A tyrosine sits on one of the target's helices, with nonpolar side chains nearby and several aspartates around the edges of the site. The target is a putative addiction module antidote protein from Burkholderiales, possibly just one domain of it.

Target sequence: MAEMFAQDSAFAADYLNDLLQDGDPADLMVALRQIAKARGGVPALAEKAHLNATQLYRTLSPSGNPELRSLTAILAAMGLRLAVQPMPVTA

The starting design was a 63-residue minibinder: SERRVFTLRAPARMVPRAIAIARFLIRLAADEAGKPVRSYTITVEPDPDDPGKLNVTIEVELD

This is the structural model for those sequences.
Amino acid sequence: MAEMFAQDSAFAADYLNDLLQDGDPADLMVALRQIAKARGGVPALAEKAHLNATQLYRTLSPSGNPELRSLTAILAAMGLRLAVQPMPVTA
Amino acid sequence: SERRVFTLRAPARMVPRAIAIARFLIRLAADEAGKPVRSYTITVEPDPDDPGKLNVTIEVELD
């Protein structure tokens, strides 16, 4: 169970990274809202991320554009972290 | 029993990864509720508003 959850988290990270790199930003916001819903909704996520709930609702709207600090805190509350990787030299 | 529903939208090439994130969502919901997963269903349908996208719907029944 713990191993499957860790593996599922890696697949979730791959999906979110693909959306960030080559996807529609609206799809990313949809995914983040579903993760928030799964963790008890926006108020519960806001408490865990130490963010204001009203601000978090706005950030996770379809037109939301999260600030870096907010995105980092949201991901951390979901058990994920933001990371950078060098671009491959072969496209 | 308790029922939860999640929906993702993705291009067809990403649907296998969207299905993998469905397992992540199912486990998050079960952990939040403190209940085991009784069953789940994953449905993939075309998005009527965006023909290049598919909607992946996850229905979870918690014990």

Structures and outcomes here were all computed, so each verdict reflects a predicted interface score and never a measured affinity.

The binder's first strand ran along the target's Gln34 and Lys37, while its helix covered Tyr15, Ala12 and Ile35. Each variant was built on the best design so far, the incumbent, and compared with it. Mutated residues always belong to the binder, and the partners they touch belong to the target.

The first variant put isoleucine in place of Ala18, methionine in place of Ile21, threonine in place of Phe24 and asparagine in place of Lys53. Ala18 and Ile21 had touched Tyr15, Phe24 had spanned Phe5, Ala12 and Ile35, and Lys53 had paired with Asp24 and Asp27. The variant was far inferior by the score and could not be placed reliably. Losing the broad phenyl ring was one plausible cause.

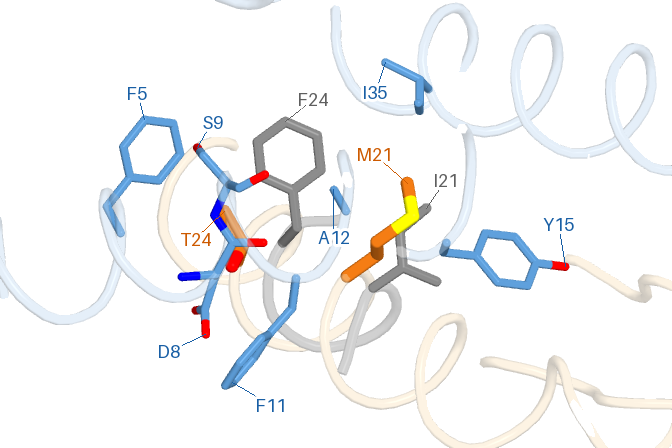
Thr24 and Met21, overlaid on the earlier pose near target Phe5, Tyr15 and Ile35, with old side chains gray, new ones orange and target residues blue. Each close-up shows one of several predicted models, with close polar atoms joined by dashes; some don't hold up in repeat predictions, and the text doesn't count them.

Next came leucine in place of Arg9, tryptophan for Ile21, tyrosine for Arg23 and valine for Arg27. Arg9 had formed salt bridges with Asp24 and Asp27, and Arg27 with Asp8; Ile21 had met Ala12 and Tyr15, while Arg23 only grazed the target. The set was computed to be unfavorable, and its pose was uncertain. Lost charge pairing or added bulk could have been responsible.

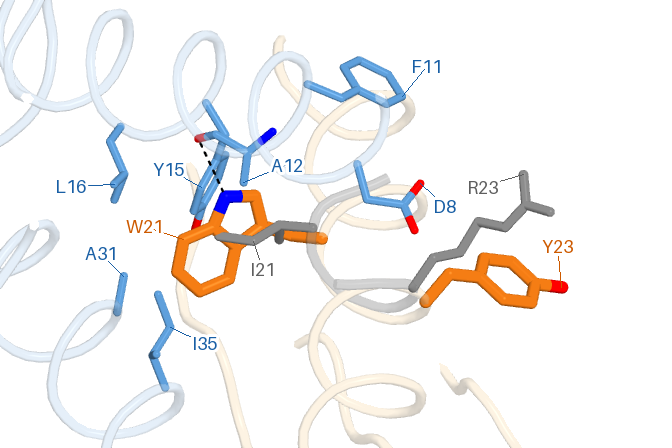
Tryptophan at 21 and tyrosine at 23, near target Asp8, Ala12 and Tyr15.

Phenylalanine in place of Leu8, which lay against Ala31 and Gln34, was combined with asparagine in place of the widely connected Phe24. This was inferior by the score. The binder shifted, leaving Phe8 with only glancing contacts and Asn24 against Phe11. A small polar amide probably could not cover the ring's nonpolar patch.

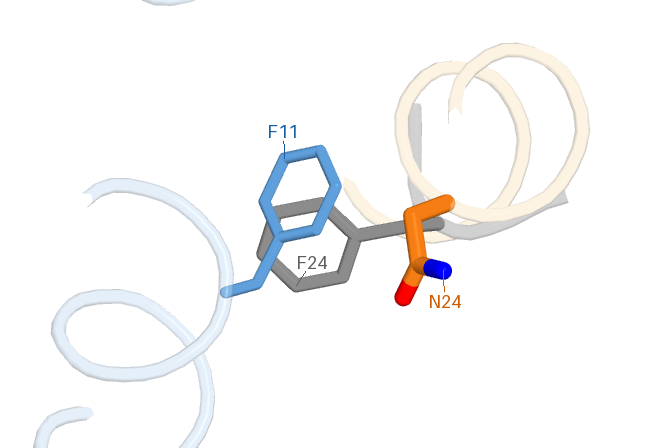
Asparagine at 24 beside target Phe11, with the old binder overlaid on the new pose.

Another variant had alanine in place of Phe6, valine for Ile21, asparagine for Leu25 and tyrosine for Ala29. Phe6 had rested on Gln34, Lys37 and Ala38, Ile21 on Ala12 and Tyr15, and Leu25 on Gln34 and Ile35; Ala29 had brushed Ala38. The computed effect was strongly unfavorable, with no dependable pose. Stripping so much nonpolar surface likely undermined the fit.

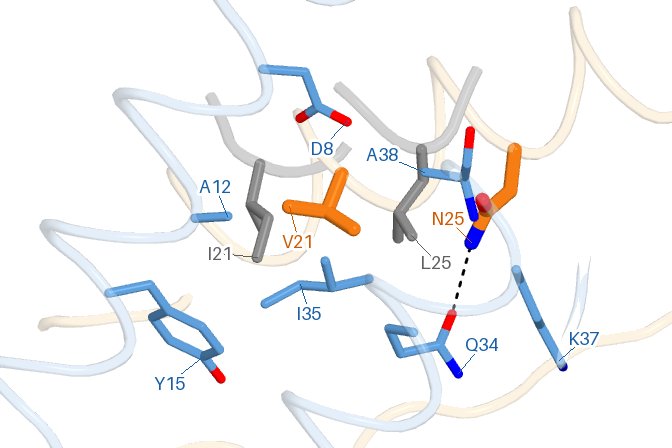
Asparagine at 25 and valine at 21, near target Tyr15, Gln34 and Ile35.

Glutamine in place of Arg13, a partner of Asp22, came with valine in place of Leu28, which touched Phe5, Ala38 and Arg39. The score was essentially unchanged. Gln13 made no lasting contact, and Val28 kept Ala38 and Arg39 but lost Phe5. Apparently neither that salt bridge nor the leucine's reach was essential.

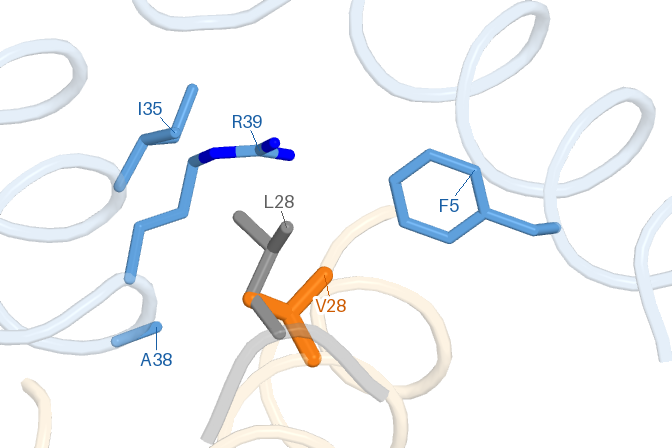
Valine at 28 near target Phe5, Ala38 and Arg39.

Glutamine in place of Arg17 and asparagine in place of Arg27 altered side chains that had paired with Asp18 and Asp8, respectively; Arg17 had also leaned on Tyr15. By the score the result was far inferior, and no trustworthy pose emerged. Removing positive charge opposite an acidic helix was a likely cause, though either mutation could have dominated.

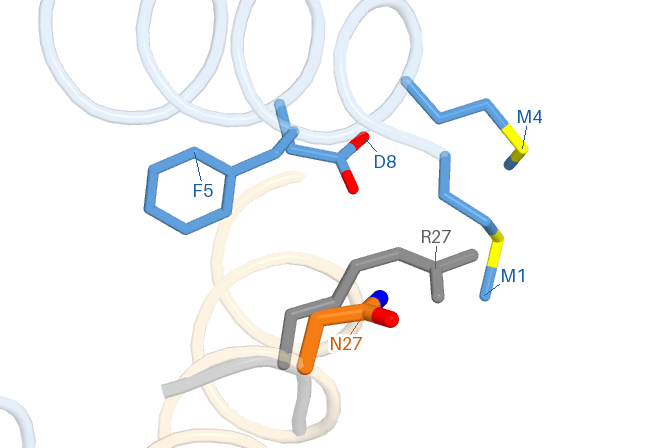
Asparagine at 27, overlaid on the earlier pose near target Phe5 and Asp8.

Leucine in place of Ala20, beside Phe11, was tested with tryptophan in place of Ile21, beside Ala12 and Tyr15. The pair was computed to be unfavorable. Leu20 still met Phe11, and Trp21 extended to Leu16, Ala31 and Ile35, but the binder's Ala18 lost Tyr15. The added bulk may have disturbed neighboring packing.

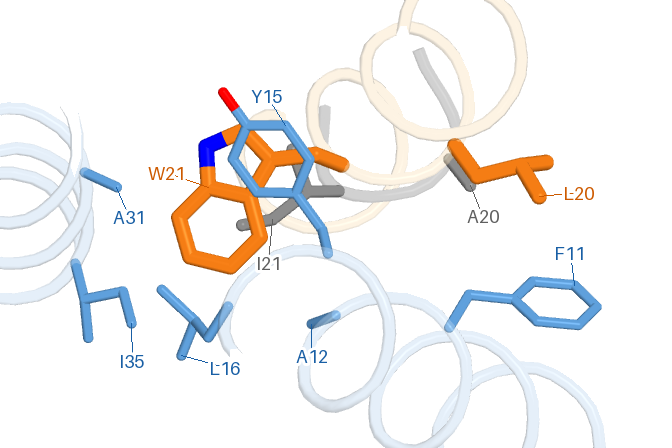
Tryptophan at 21 and leucine at 20, among target Phe11, Tyr15 and Ile35.

A further variant used glutamate in place of Thr7, histidine for Arg13, lysine for Arg17 and isoleucine for Arg27. Thr7 had hydrogen-bonded to Gln34 through its backbone, and the arginines had paired with Asp22, Asp18 and Asp8, in that order. It scored level with the incumbent. Glu7 kept the backbone bond, His13 and Ile27 gave up their salt bridges, and Lys17 paired with both Asp14 and Asp18. This suggested that charge mattered more at 17 than at 13 or 27.

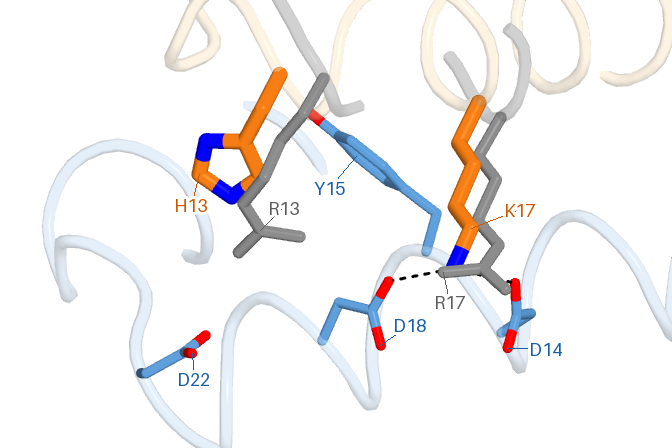
Lysine at 17 and histidine at 13, near target Asp14, Asp18 and Asp22.

Phenylalanine in place of Ile21, on Ala12 and Tyr15, was accompanied by asparagine in place of Glu32, on Arg39 and Gly40. The variant was superior by the score and became the incumbent. Phe21 kept the old partners and added Leu16, Ala31, Ile35 and Met78, while Asn32 retained Arg39. The ring plausibly filled the nonpolar space between target helices without tryptophan's bulk, although its contribution was not isolated.

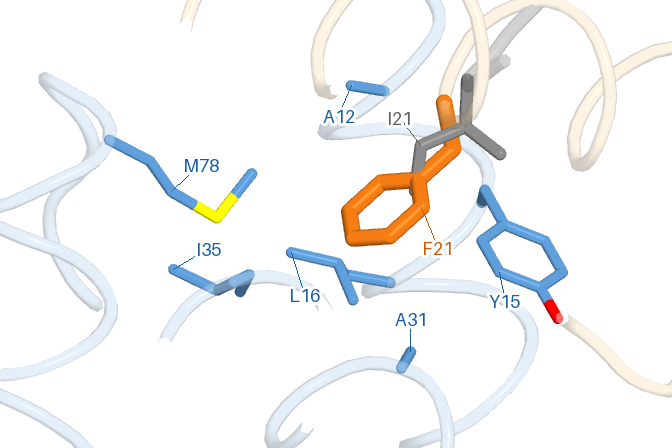
Phenylalanine at 21 among target Ala12, Tyr15, Leu16, Ala31, Ile35 and Met78.

Then came lysine in place of Arg17, which touched Asp14 and Tyr15 and paired with Asp18, and alanine in place of Leu28, which lay on Ala38 and Arg39. The combination was computed to be favorable, and both mutations were carried forward. Lys17 added a salt bridge to Asp14, while Ala28 hardly reached the target. Lysine had already appeared in a neutral variant, so the smaller residue at 28 may have shared the credit.

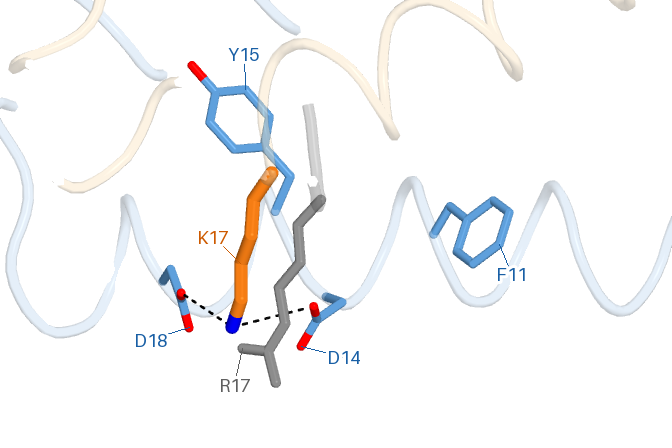
Lysine at 17 beside target Asp14, Tyr15 and Asp18.

The following variant placed glutamate at Thr7, tyrosine in place of Arg23, serine in place of Arg27 and isoleucine in place of Leu54. Thr7 had bonded to Gln34, Arg23 had skimmed Phe11, Arg27 had paired with Asp8, and Leu54 had no stable partner. Superior by the score, it took over as incumbent with all four mutations. Glu7 kept the bond, Tyr23 grazed Asp8, Ser27 settled against Phe5, and Ile54 stayed out of contact. The binder's Ala10 and Met14 gained packing on Tyr15, perhaps reflecting better seating, but no single cause stood out.

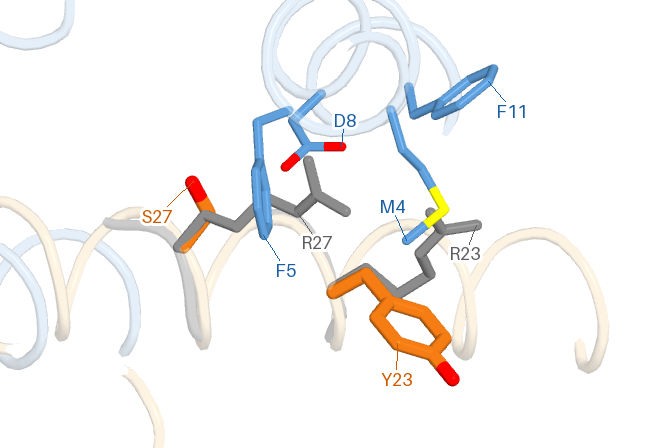
Serine at 27 and tyrosine at 23, near target Phe5, Asp8 and Phe11.

Methionine in place of Glu7, glutamine for Ala10, tyrosine for Ser27 and proline for Ala28 changed residues facing Gln34, Tyr15, Phe5 and, loosely, Ala38 and Arg39. The computed outcome was heavily unfavorable. Met7 kept the backbone bond and Gln10 hydrogen-bonded to Tyr15 and Asp27, but Tyr27 found no stable partner, and the binder's Phe6 and Leu8 lost some packing. Glutamine may have displaced the strand, or proline, lacking an amide hydrogen, may have strained the helix.

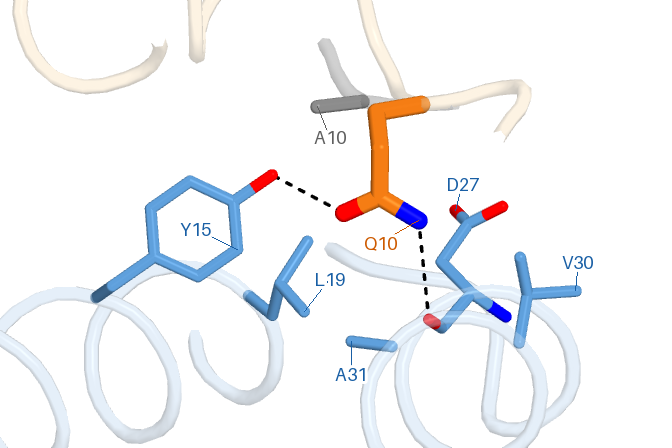
Glutamine at 10 near target Tyr15, Leu19 and Asp27.

Alanine in place of Phe21, which spanned Ala12, Tyr15, Ala31 and Ile35, was paired with leucine in place of Ser27, next to Phe5. The score ranked this variant inferior. Ala21 reached only Tyr15, and Leu27 merely brushed Asp8. A methyl group presumably left the ring's space unfilled.

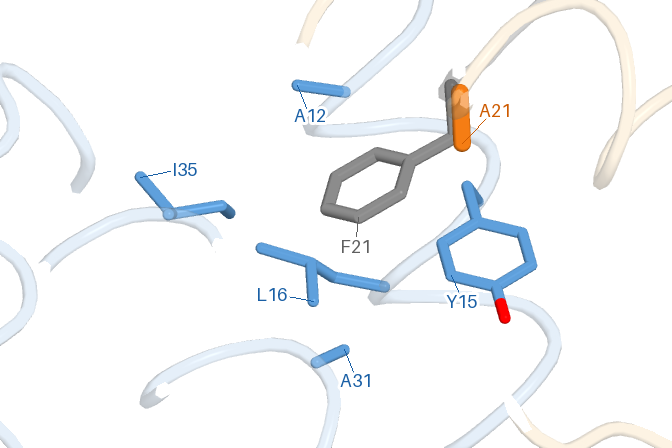
Alanine at 21 near target Ala12, Tyr15, Ala31 and Ile35.

Tryptophan in place of that same Phe21 came with tyrosine in place of Ala29, at the edge of Ala38. The pair was computed to be very unfavorable. Trp21 kept the ring's partners and added Phe11, and Tyr29 lay on Ala38, but the binder's Leu8 lost Ala31 and Gln34, and its Ala10 lost Tyr15. The larger rings may have levered the strand away.

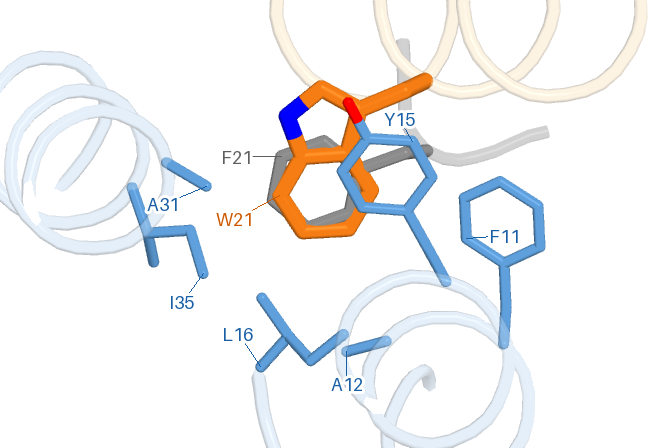
Tryptophan at 21 among target Phe11, Ala12, Tyr15, Ala31 and Ile35.

Aspartate in place of Glu7, bonded to Gln34, was tried with glutamate in place of Lys53, paired with Asp24 and Asp27. The score barely moved. Asp7 preserved the backbone bond, while Glu53 sat near the like-charged Asp27. Tolerance of this charge reversal suggested that the lysine's salt bridges contributed little, perhaps because they were exposed to water.

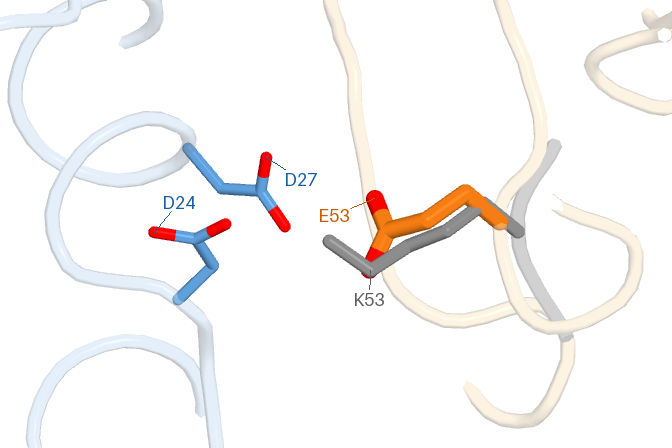
Glutamate at 53 near target Asp24 and Asp27.

Isoleucine in place of Glu7, again at Gln34, joined asparagine in place of Lys17, which bridged Asp14 and Asp18. This variant was greatly inferior by the score. Ile7 held the backbone bond, but Asn17 managed only a hydrogen bond to Asp18. As with the earlier glutamine, a neutral amide probably could not replace the positive charge, though isoleucine was not ruled out.

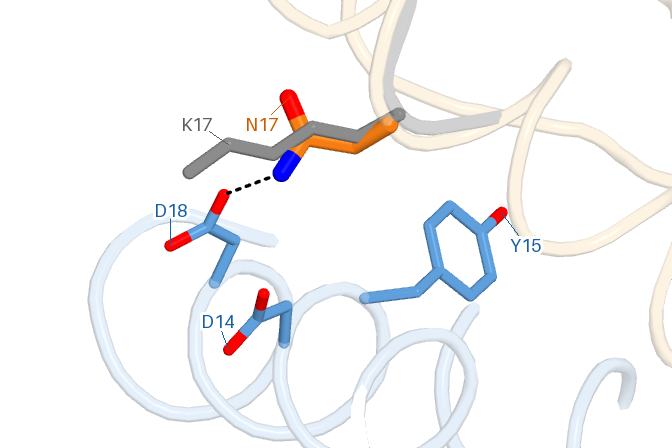
Asparagine at 17 near target Asp14, Tyr15 and Asp18.

Valine in place of Phe21 and glutamate in place of Leu25 altered neighbors that both touched Ile35, with Leu25 also on Gln34. The computed result was sharply unfavorable. Val21 met only Phe11 and Tyr15, Glu25 met only Gln34, and the binder's Val5 lost its backbone bond to Lys37. Shrinking one side chain and charging the other likely spoiled the packing around Ile35.

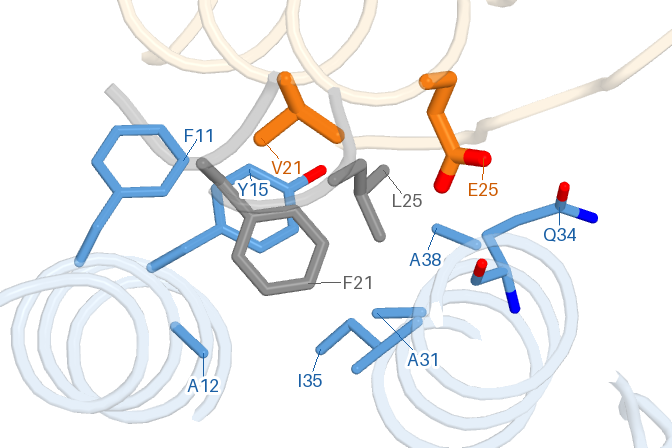
Valine at 21 and glutamate at 25, near target Tyr15, Gln34 and Ile35.

Leucine in place of Ala28 and lysine in place of Ala29 enlarged residues that had scarcely touched Ala38 and, for Ala28, Arg39. The variant was inferior by the score. Leu28 packed against Ile35, Ala38 and Arg39, and Lys29 against Ala38. These added contacts did not explain the decline, though crowding was possible.

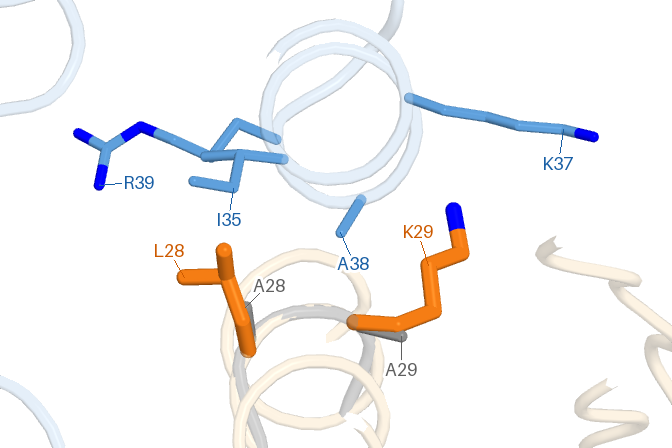
Leucine at 28 and lysine at 29, near target Ile35, Lys37, Ala38 and Arg39.

Glutamate in place of Ser27, on Phe5, was combined with leucine in place of the lightly engaged Ala28. The pair was computed to be unfavorable. Glu27 approached Asp8, inviting repulsion, and Leu28 rested on Ala38 and Arg39. Leucine had now featured in two declines, hinting that a small residue suited 28 better.

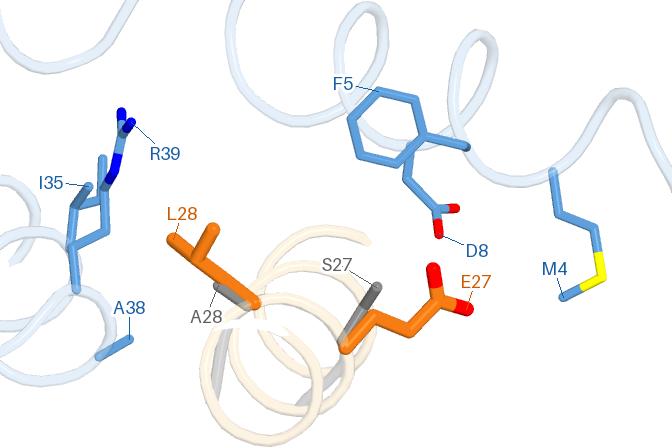
Leucine at 28 and glutamate at 27, near target Asp8, Ala38 and Arg39.

The best design overall was therefore the incumbent carrying Glu7, Lys17, Phe21, Tyr23, Ser27, Ala28, Asn32 and Ile54. It was far superior to the start by the score, with a confidently predicted interface.

Final sequence: SERRVFELRAPARMVPKAIAFAYFLISAAADNAGKPVRSYTITVEPDPDDPGKINVTIEVELD

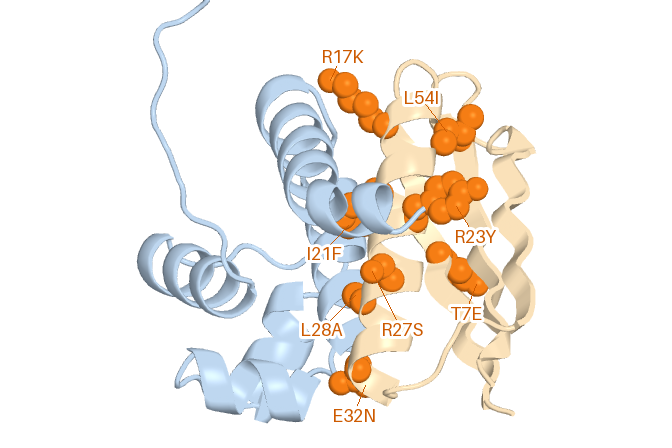
The final complex, with the target pale blue, the binder pale orange and side chains that differ from the start as orange spheres.

Since mutations always came in groups, the lessons for single positions remained inferences. The predictions favored a nonpolar center, with the binder's Phe21, Phe24 and Leu25 together covering the target's Ala12, Tyr15, Ala31 and Ile35. Size appeared to matter at 21, where variants with alanine, valine, methionine or tryptophan all fell behind. Alongside, the binder's strand held the target's Gln34 and Lys37 through backbone bonds from positions 7 and 5, supported by packing from Phe6 and Leu8.

Among the charges, the predictions favored a positive side chain at binder position 17, facing the target's Asp14 and Asp18, while salt bridges from 13, 27 and 53 seemed dispensable. They also favored small residues along the helix, with serine at 27 and alanine at 28 and 29. What they argued against was polar side chains at 24 or 25, a neutral amide at 17, an acid facing the target's Asp8, proline within the helix, and bulk that gained local contacts at the expense of packing elsewhere.